The binder, a nanobody (VHH), covered a surface made mostly of loops, with a few helical residues, on a bacterial dehydrogenase or one domain of it. All structures and outcomes described here were computed in silico, so statements about binding are a model's predictions rather than measurements.

Target sequence: MAGTLAQAADVELAVAHAKLFVGPFKLQAPPYGSLYLESQKRLMGDSTMEVLRMYQRAGLDLSSDFLDAPDHIAAELEFMYFLIARELQALRTGDREKAFGYLEMQREFHEKYLRPWIEPFVDRIRTASEHEFYTLLAMSLSTFIAKTPVPGTLPERADTLGTKYGAKNRA

Starting nanobody: QVQLVESGGALVQPGGSLRLSCAASGFIFNAIAARWYRQAPGKEREWVAGMLVRSGLTSYEDSVKGRFTISRDDARNTVYLQMNSLKPEDTAVYYCNVYSRSSYWGQGTQVTVSS

Structure prediction before any mutation:
């Protein structure tokens, strides 16, 4: 009996996830930046290609096994993590000029391609989801991404950056 | 090595329909998206429709929504644009695009909507 209830809860969560983010047809909260940033809601539109160009400026290509659009929320969050980790690495080797470059990319990416669509995305999740998990996830995204600015100056030490942002470098 | 070839462009009266085809001549590994663009005389190329290959999620420019449908046929390695209720404003060269790790473009097919 307990296993049946746990399995039913897993199904309810999977159904909520599909309605919000996956499909099949109309998504309640599609997780792609261009659908919020562009007035025409263009999949793989100009803003998507600008996100990809930011990845390329950082020396990245998408993994060959990542078969979704570059402006999917998961990819954009992973990119922010990468930039923070590279800043931390540069600070640890004493290359403050390189570290500042990664910080500037964090600010540009956050302000142009991440923050501007997080509140509309969170609002869609809150309005559409009846599952508590996704409501809490939406609040976390709002707090962490929309309301927490990227710092304007380098931290003094790399371990302070790691504590402040939770970044993992060389671990 | 891989070429996209569009076909199906024609002269058609307002209110008519056309189906554009975009056939790939080779294998495009790990395609992410298929898109249609168009370029009218004297204008910049504009996005018309897009589809994510894996999920099938589609989106359309507002001016064509409800009239145009992007689709694909994996067996034929072909992407389609079904265009219904055509208007003079739809007159343009239509370009197919497939994105993987880079963009692959076709040479375009002319659509003319005129009485």
């Amino acid at each position: 009996m307990a296993g049946t209830l746990a399995q039913a809860a897993d199904v309810e969560l999977a159904v909520a996830h599909a309605k919000l983010f996956v499909g099949p047809f109309k998504l309640q909260a599609p997780p792609y930046g261009s659908l919020y940033l562009e007035s025409q809601k263009r999949l793989m539109g100009d803003s998507t290609m600008e996100v990809l160009r930011m990845y390329q400026r950082a020396g990245l290509d998408l993994s060959s096994d990542f078969l979704d659009a570059p402006d999917h929320i998961a990819a954009e969050l992973e990119f922010m993590y990468f930039l923070i980790a590279r800043e931390l690495q540069a600070l640890r080797t004493g290359d403050r000029e390189k570290a500042f470059g990664y910080l500037e990319m964090q600010r540009e990416f956050h302000e142009k391609y991440l923050r501007p669509w997080i509140e509309p995305f969170v609002d869609r999740i809150r309005t559409a989801s009846e599952h508590e998990f996704y409501t809490l996830l939406a609040m976390s995204l709002s707090t962490f991404i929309a309301k927490t600015p990227v710092p304007g100056t380098l931290p003094e030490r790399a371990d302070t950056l790691g504590t402040k942002y939770g970044a993992k470098n060389r671990a | 090595q891989v070429q996209l070839v569009e076909s199906g462009g024609a002269l058609v009266q307002p209110g008519g329909s056309l189906r554009l085809s975009c056939a790939a001549s080779g294998f495009i590994f790990n395609a992410i998206a298929a898109r249609w663009y168009r370029q009218a005389p004297g204008k910049e190329r504009e996005w018309v429709a897009g589809m994510l290959v894996r999920s099938g999620l589609t989106s359309y420019e507002d001016s064509v929504k409800g009239r145009f449908t992007i689709s694909r046929d994996d067996a034929r390695n072909t992407v389609y644009l079904q265009m219904n209720s055509l208007k003079p404003e739809d007159t343009a060269v239509y370009y197919c695009n497939v994105y993987s790790r880079s963009s692959y473009w076709g040479q375009g097919t002319q659509v003319t909507v005129s009485s």

Residues were numbered sequentially along each chain, without an antibody numbering scheme. In each round, a script changed the nanobody that was best so far, called the parent, and the result was compared with it.

The first round combined T58I and S59A in CDR2 and was predicted to destabilize the complex. Binder T58 had only grazed target L43, whereas S59 had rested against it and hydrogen-bonded to its backbone. The variant could not be placed with confidence. Losing the serine hydroxyl was a plausible cause, although the changes were not separated.

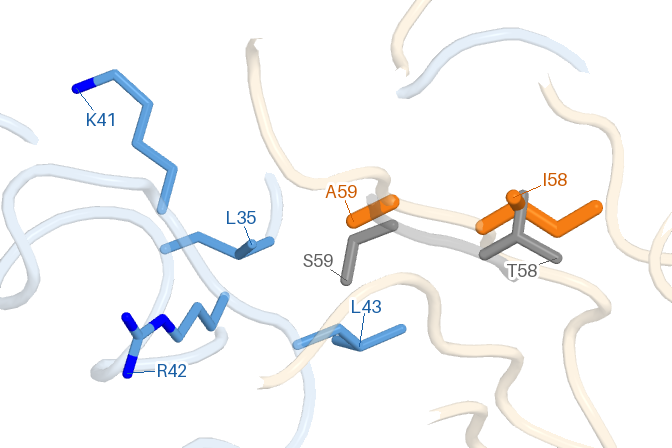
T58I and S59A near target L35, K41, R42 and L43, with old side chains gray, new ones orange and target residues blue. Dashes in these pictures mark polar contacts in a single prediction; some don't hold up in repeat predictions, and the text doesn't count them.

Y99F, in CDR3, was computed to be favorable. The tyrosine had lain against target M44 and M49; phenylalanine kept both and also reached target L52. Removing the hydroxyl probably suited the ring to these nonpolar neighbors. This variant became the parent.

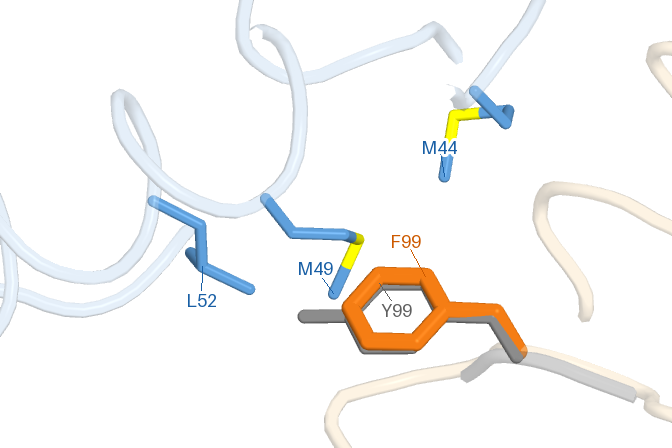
Y99F with target M44, M49 and L52.

With R35S in CDR1, the nanobody was less likely to bind, by the model. The arginine had packed against target M44 and hydrogen-bonded to its backbone, while serine, apparently too short, made no lasting contact. Binder Y37 gained a hydrogen bond to target R42, but binder W47 lost one to the backbone of target L43.

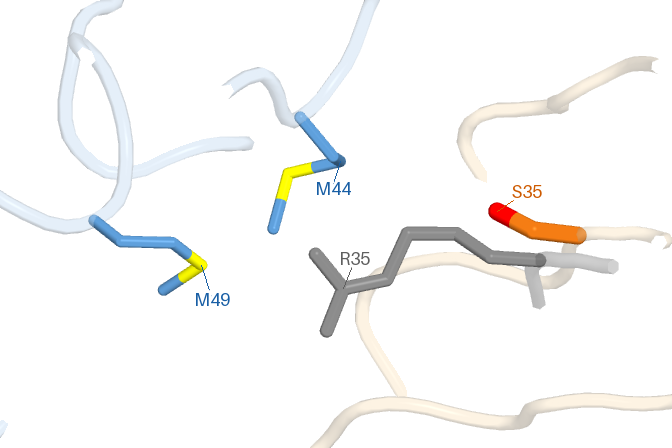
R35S with target M44 and M49.

Pairing I32M with R35K in CDR1 was predicted to destabilize the complex severely. Binder I32 had contacted target L67 and D68, and R35 had held target M44, but no reliable pose emerged for the variant. Lysine preserves the charge without arginine's broad hydrogen-bonding group, and methionine is more flexible than isoleucine; either could have mattered.

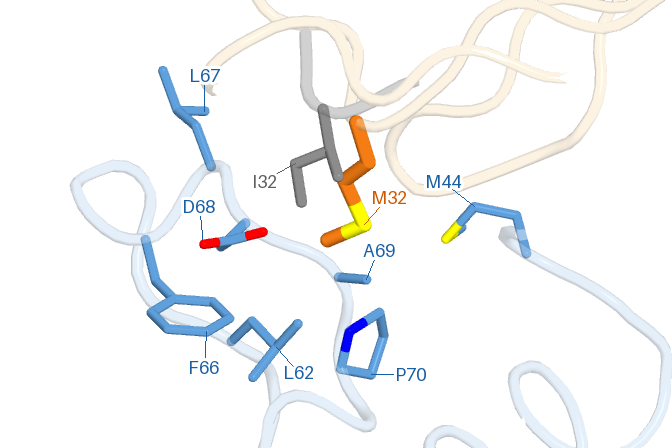
I32M among target M44, F66, L67, D68 and P70.

Changing binder L52 in CDR2 to histidine (L52H) was computed to be strongly unfavorable. The leucine had nestled among target Y32, L43 and M44, and the model found no convincing placement after its replacement. A polar ring was probably a poor match for this hydrophobic cluster.

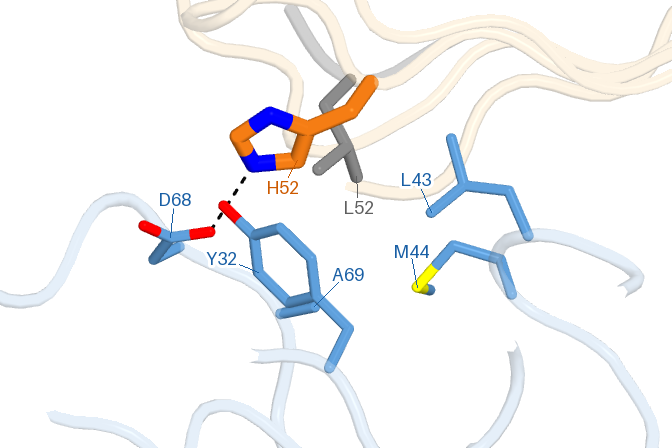
Binder L52H with target Y32, L43 and M44.

F99M left the nanobody less likely to bind, by the model. Phenylalanine had contacted target M44, M49 and L52, whereas the methionine variant had no dependable pose. Since methionine is also nonpolar, the site seemed to favor a flat, rigid ring as well as hydrophobicity.

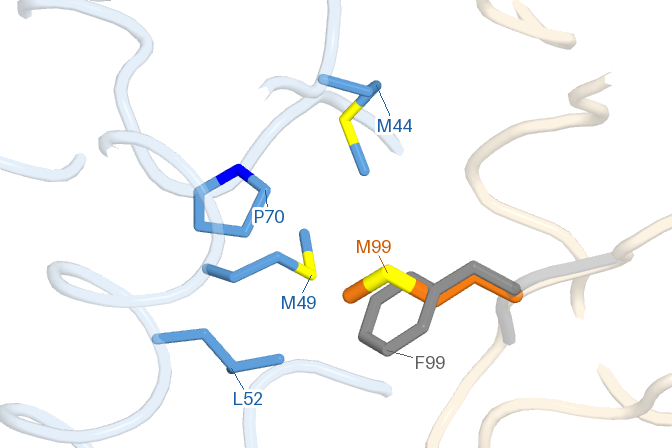
F99M with target M44, M49, L52 and P70.

The CDR2 change L57A was predicted to destabilize the complex. Leucine had packed against target L27, Y32 and L43, but alanine merely brushed L27 and L43, presumably leaving space unfilled. Binder S59 picked up a contact with target R42, while binder W47 lost its hydrogen bond to the target L43 backbone.

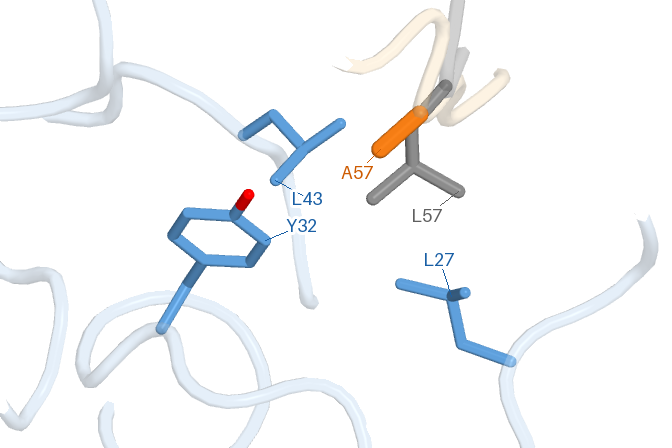
L57A with target L27, Y32 and L43.

S55N, also in CDR2, was predicted to stabilize the complex. Serine had made no persistent contact, whereas asparagine hydrogen-bonded to target Y32. Its longer side chain evidently brought a polar group within reach of the tyrosine. The change joined Y99F in the parent.

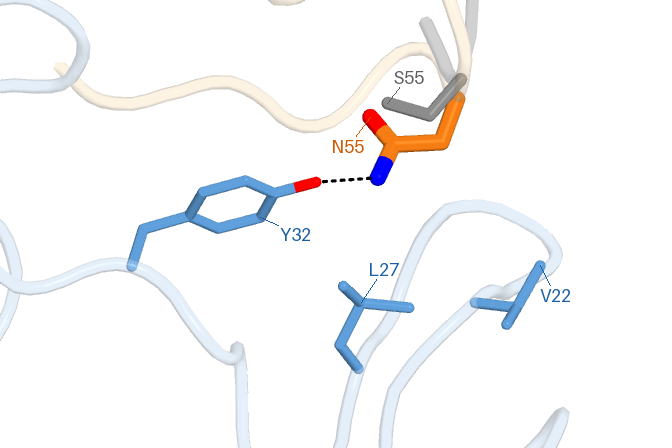
S55N with target V22, L27 and Y32.

Together, R35E and N55L made binding much less likely, by the model, and yielded no trustworthy pose. Glutamate cannot donate a hydrogen bond to the target M44 backbone as arginine could, and leucine cannot reproduce the asparagine's bond to target Y32. The share of each loss was unknown.

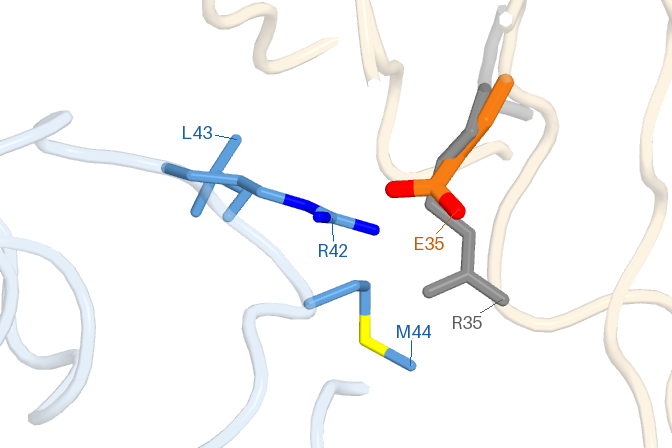
R35E with target R42, L43 and M44.

The binder changes L52R and G56L in CDR2 were computed to be highly unfavorable, and the pose became uncertain. Arginine introduced a charge where leucine had met target Y32, L43 and M44, a likely mismatch. Binder G56 had made no consistent contact, but replacing a glycine can strain a loop, so it may also have contributed.

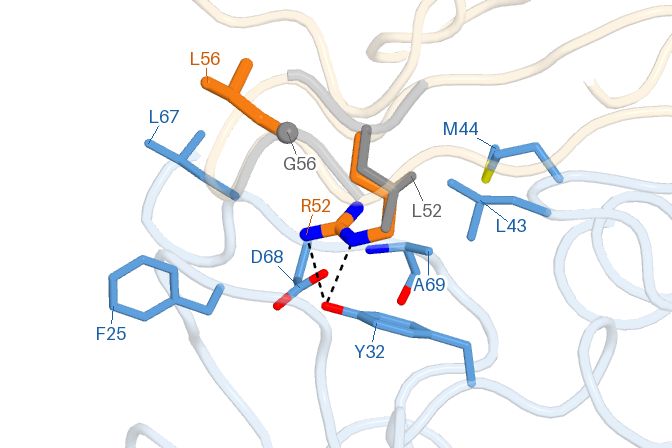
Binder L52R and G56L near target F25, Y32, L43, M44 and D68.

Combining N30R in CDR1 with L57F was predicted to destabilize the complex. Binder N30 had hydrogen-bonded to the backbone of target S64 and packed against L67; arginine only skimmed both. Phenylalanine at 57 kept target L27 and L43 and reached P30 and L35, but lost Y32. Binder R54 gained contact with target L67. This round alone could not apportion the effect.

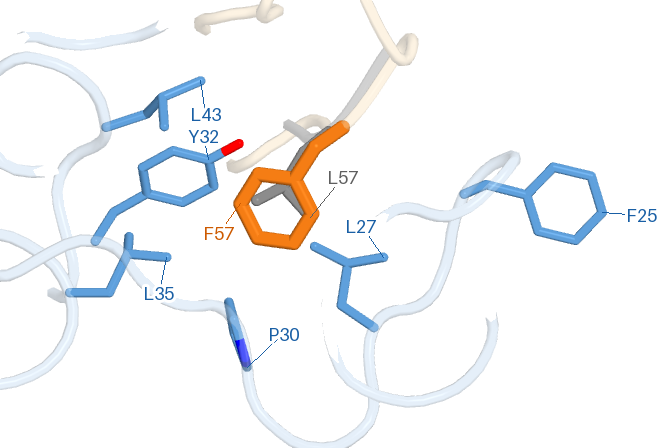
L57F with target L27, P30, Y32, L35 and L43.

For N55W with G56V, the computed outcome was markedly unfavorable. Tryptophan gave up the hydrogen bond to target Y32, instead contacting target V22 and D68 and hydrogen-bonding to the latter. Valine hardly met target P24, and binder S59 lost a hydrogen bond to the target K41 backbone. The added bulk may have displaced CDR2, though neither change could be singled out.

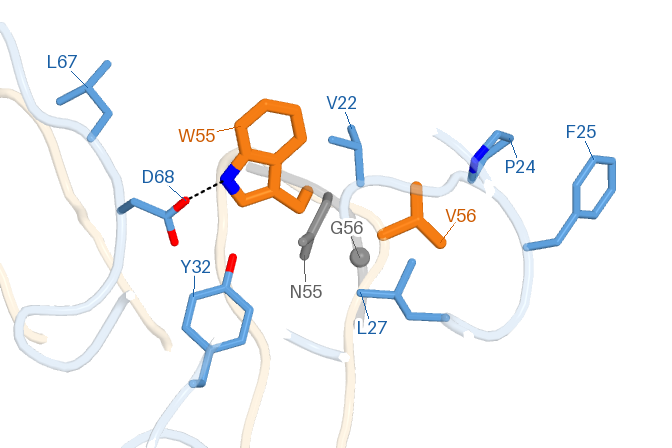
N55W and G56V near target V22, P24, Y32 and D68.

R101M, in CDR3, lowered the modelled likelihood of binding. In the parent, arginine lay against target L62 and hydrogen-bonded to the backbones of target S63 and F66. Methionine retained only a glancing contact with L62, suggesting that this loop called for hydrogen-bond donors as well as length.

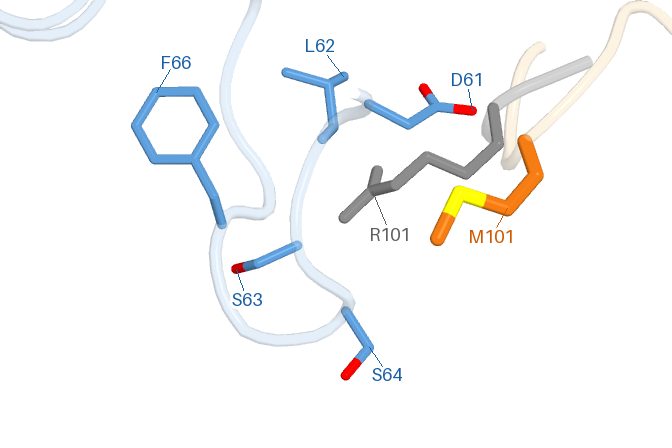
R101M with target L62, S63 and F66.

A large predicted destabilization followed A33D in CDR1. The alanine had sat against target M44, and the aspartate variant could not be positioned reliably. Burying a carboxylate beside a methionine, in space suited to a methyl group, would probably be costly.

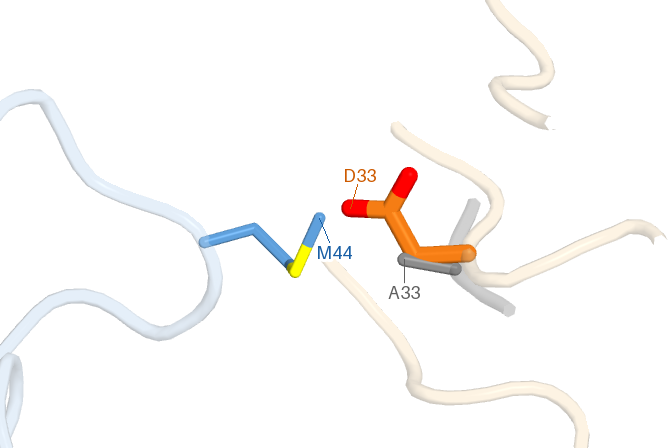
A33D beside target M44.

L57F on its own was computed to be unfavorable. The ring again contacted target L27, P30, L35 and L43 while leaving Y32. Binder N55 gained a hydrogen bond to the target V22 backbone, but binder L52 lost contact with target M44, and binder S59 lost both its packing on target L43 and its bond to the K41 backbone. With alanine also disfavored, leucine appeared to be about the right size.

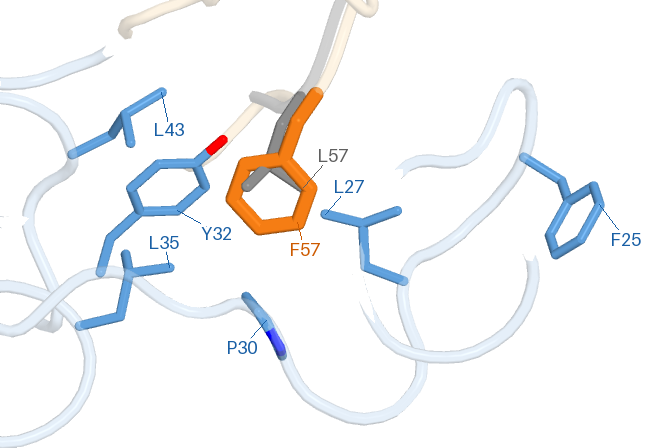
L57F with target F25, L27, P30, Y32, L35 and L43.

G50S in CDR2 and S103D in CDR3 together were predicted to stabilize the complex. Glycine had scarcely reached target L43, whereas serine packed against it and hydrogen-bonded to its backbone. Binder S59 lost its bond to the target K41 backbone, and position 103 made no sustained contact before or after. The contacts pointed to G50S, but neither change was tested alone. Both were carried into the parent.

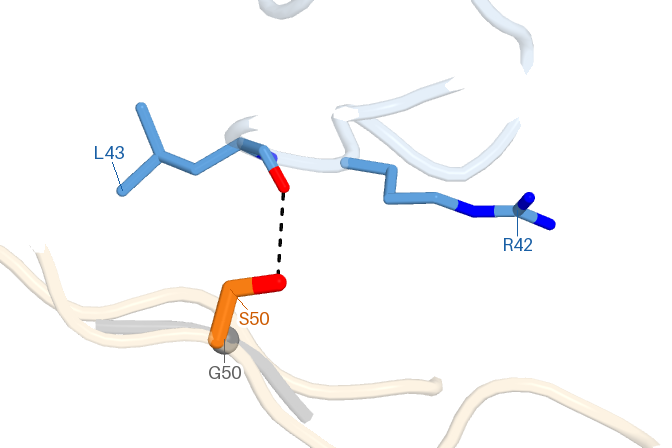
G50S with target R42 and L43.

Binder L52S made the nanobody far less likely to bind, by the model. Serine only brushed target Y32, L43 and D68, losing the leucine's close fit with Y32, L43 and M44. Binder I32 also shifted its contact from target M44 to D68. As with histidine and arginine, a polar residue appeared unable to replace this nonpolar anchor.

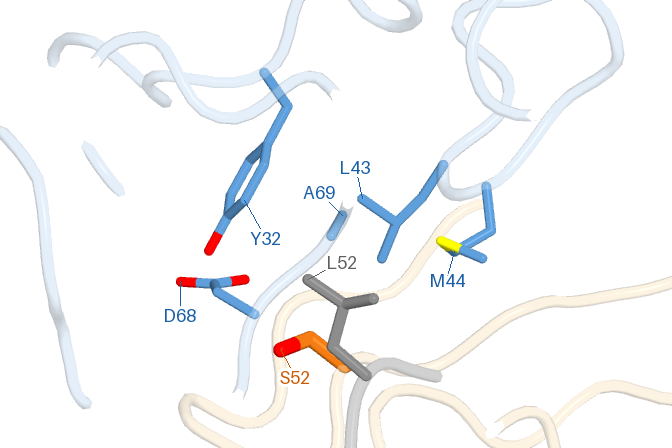
Binder L52S with target Y32, L43, M44 and D68.

The best design overall carried G50S, S55N, Y99F and S103D. It was predicted to form a much more stable complex than the starting nanobody, with moderate confidence in the modelled interface.

Final nanobody: QVQLVESGGALVQPGGSLRLSCAASGFIFNAIAARWYRQAPGKEREWVASMLVRNGLTSYEDSVKGRFTISRDDARNTVYLQMNSLKPEDTAVYYCNVFSRSDYWGQGTQVTVSS

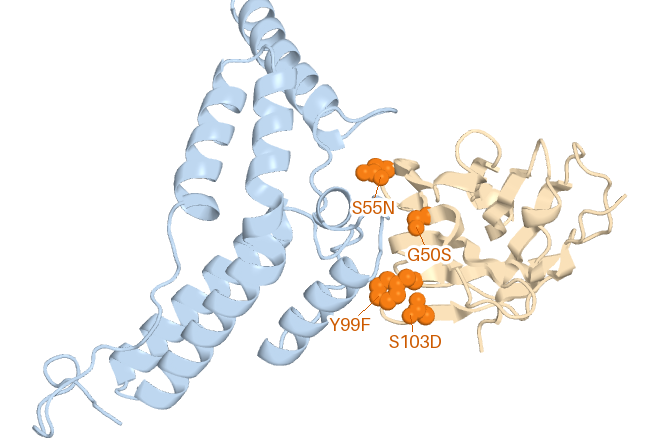
The final complex, with the target pale blue, the binder pale orange and side chains that differ from the start shown as orange spheres.

The predictions favored a binder that fitted nonpolar side chains closely around target Y32, L43 and M44. Leucine at binder position 52 touched all three, leucine at 57 extended the patch to target L27, and a small alanine at 33 met M44. At binder position 99, phenylalanine was preferred to tyrosine or methionine against target M44, M49 and L52. Binder N30, I32 and R54 covered target L67, although their individual importance was not established.

Around this core, the model favored hydrogen bonds, mostly to exposed target backbone: arginine at binder position 35 to M44, arginine at 101 to S63 and F66, and asparagine at 55 to Y32. Serines at binder positions 50 and 59 bonded to the target L43 backbone, with support only from paired changes. On these predictions, the things to avoid were polar or charged residues at binder position 52, an acid at 33, replacement of either anchoring arginine, and a much smaller or bulkier residue at 57. Added bulk at 55 and 56 was also disfavored, though only in combinations.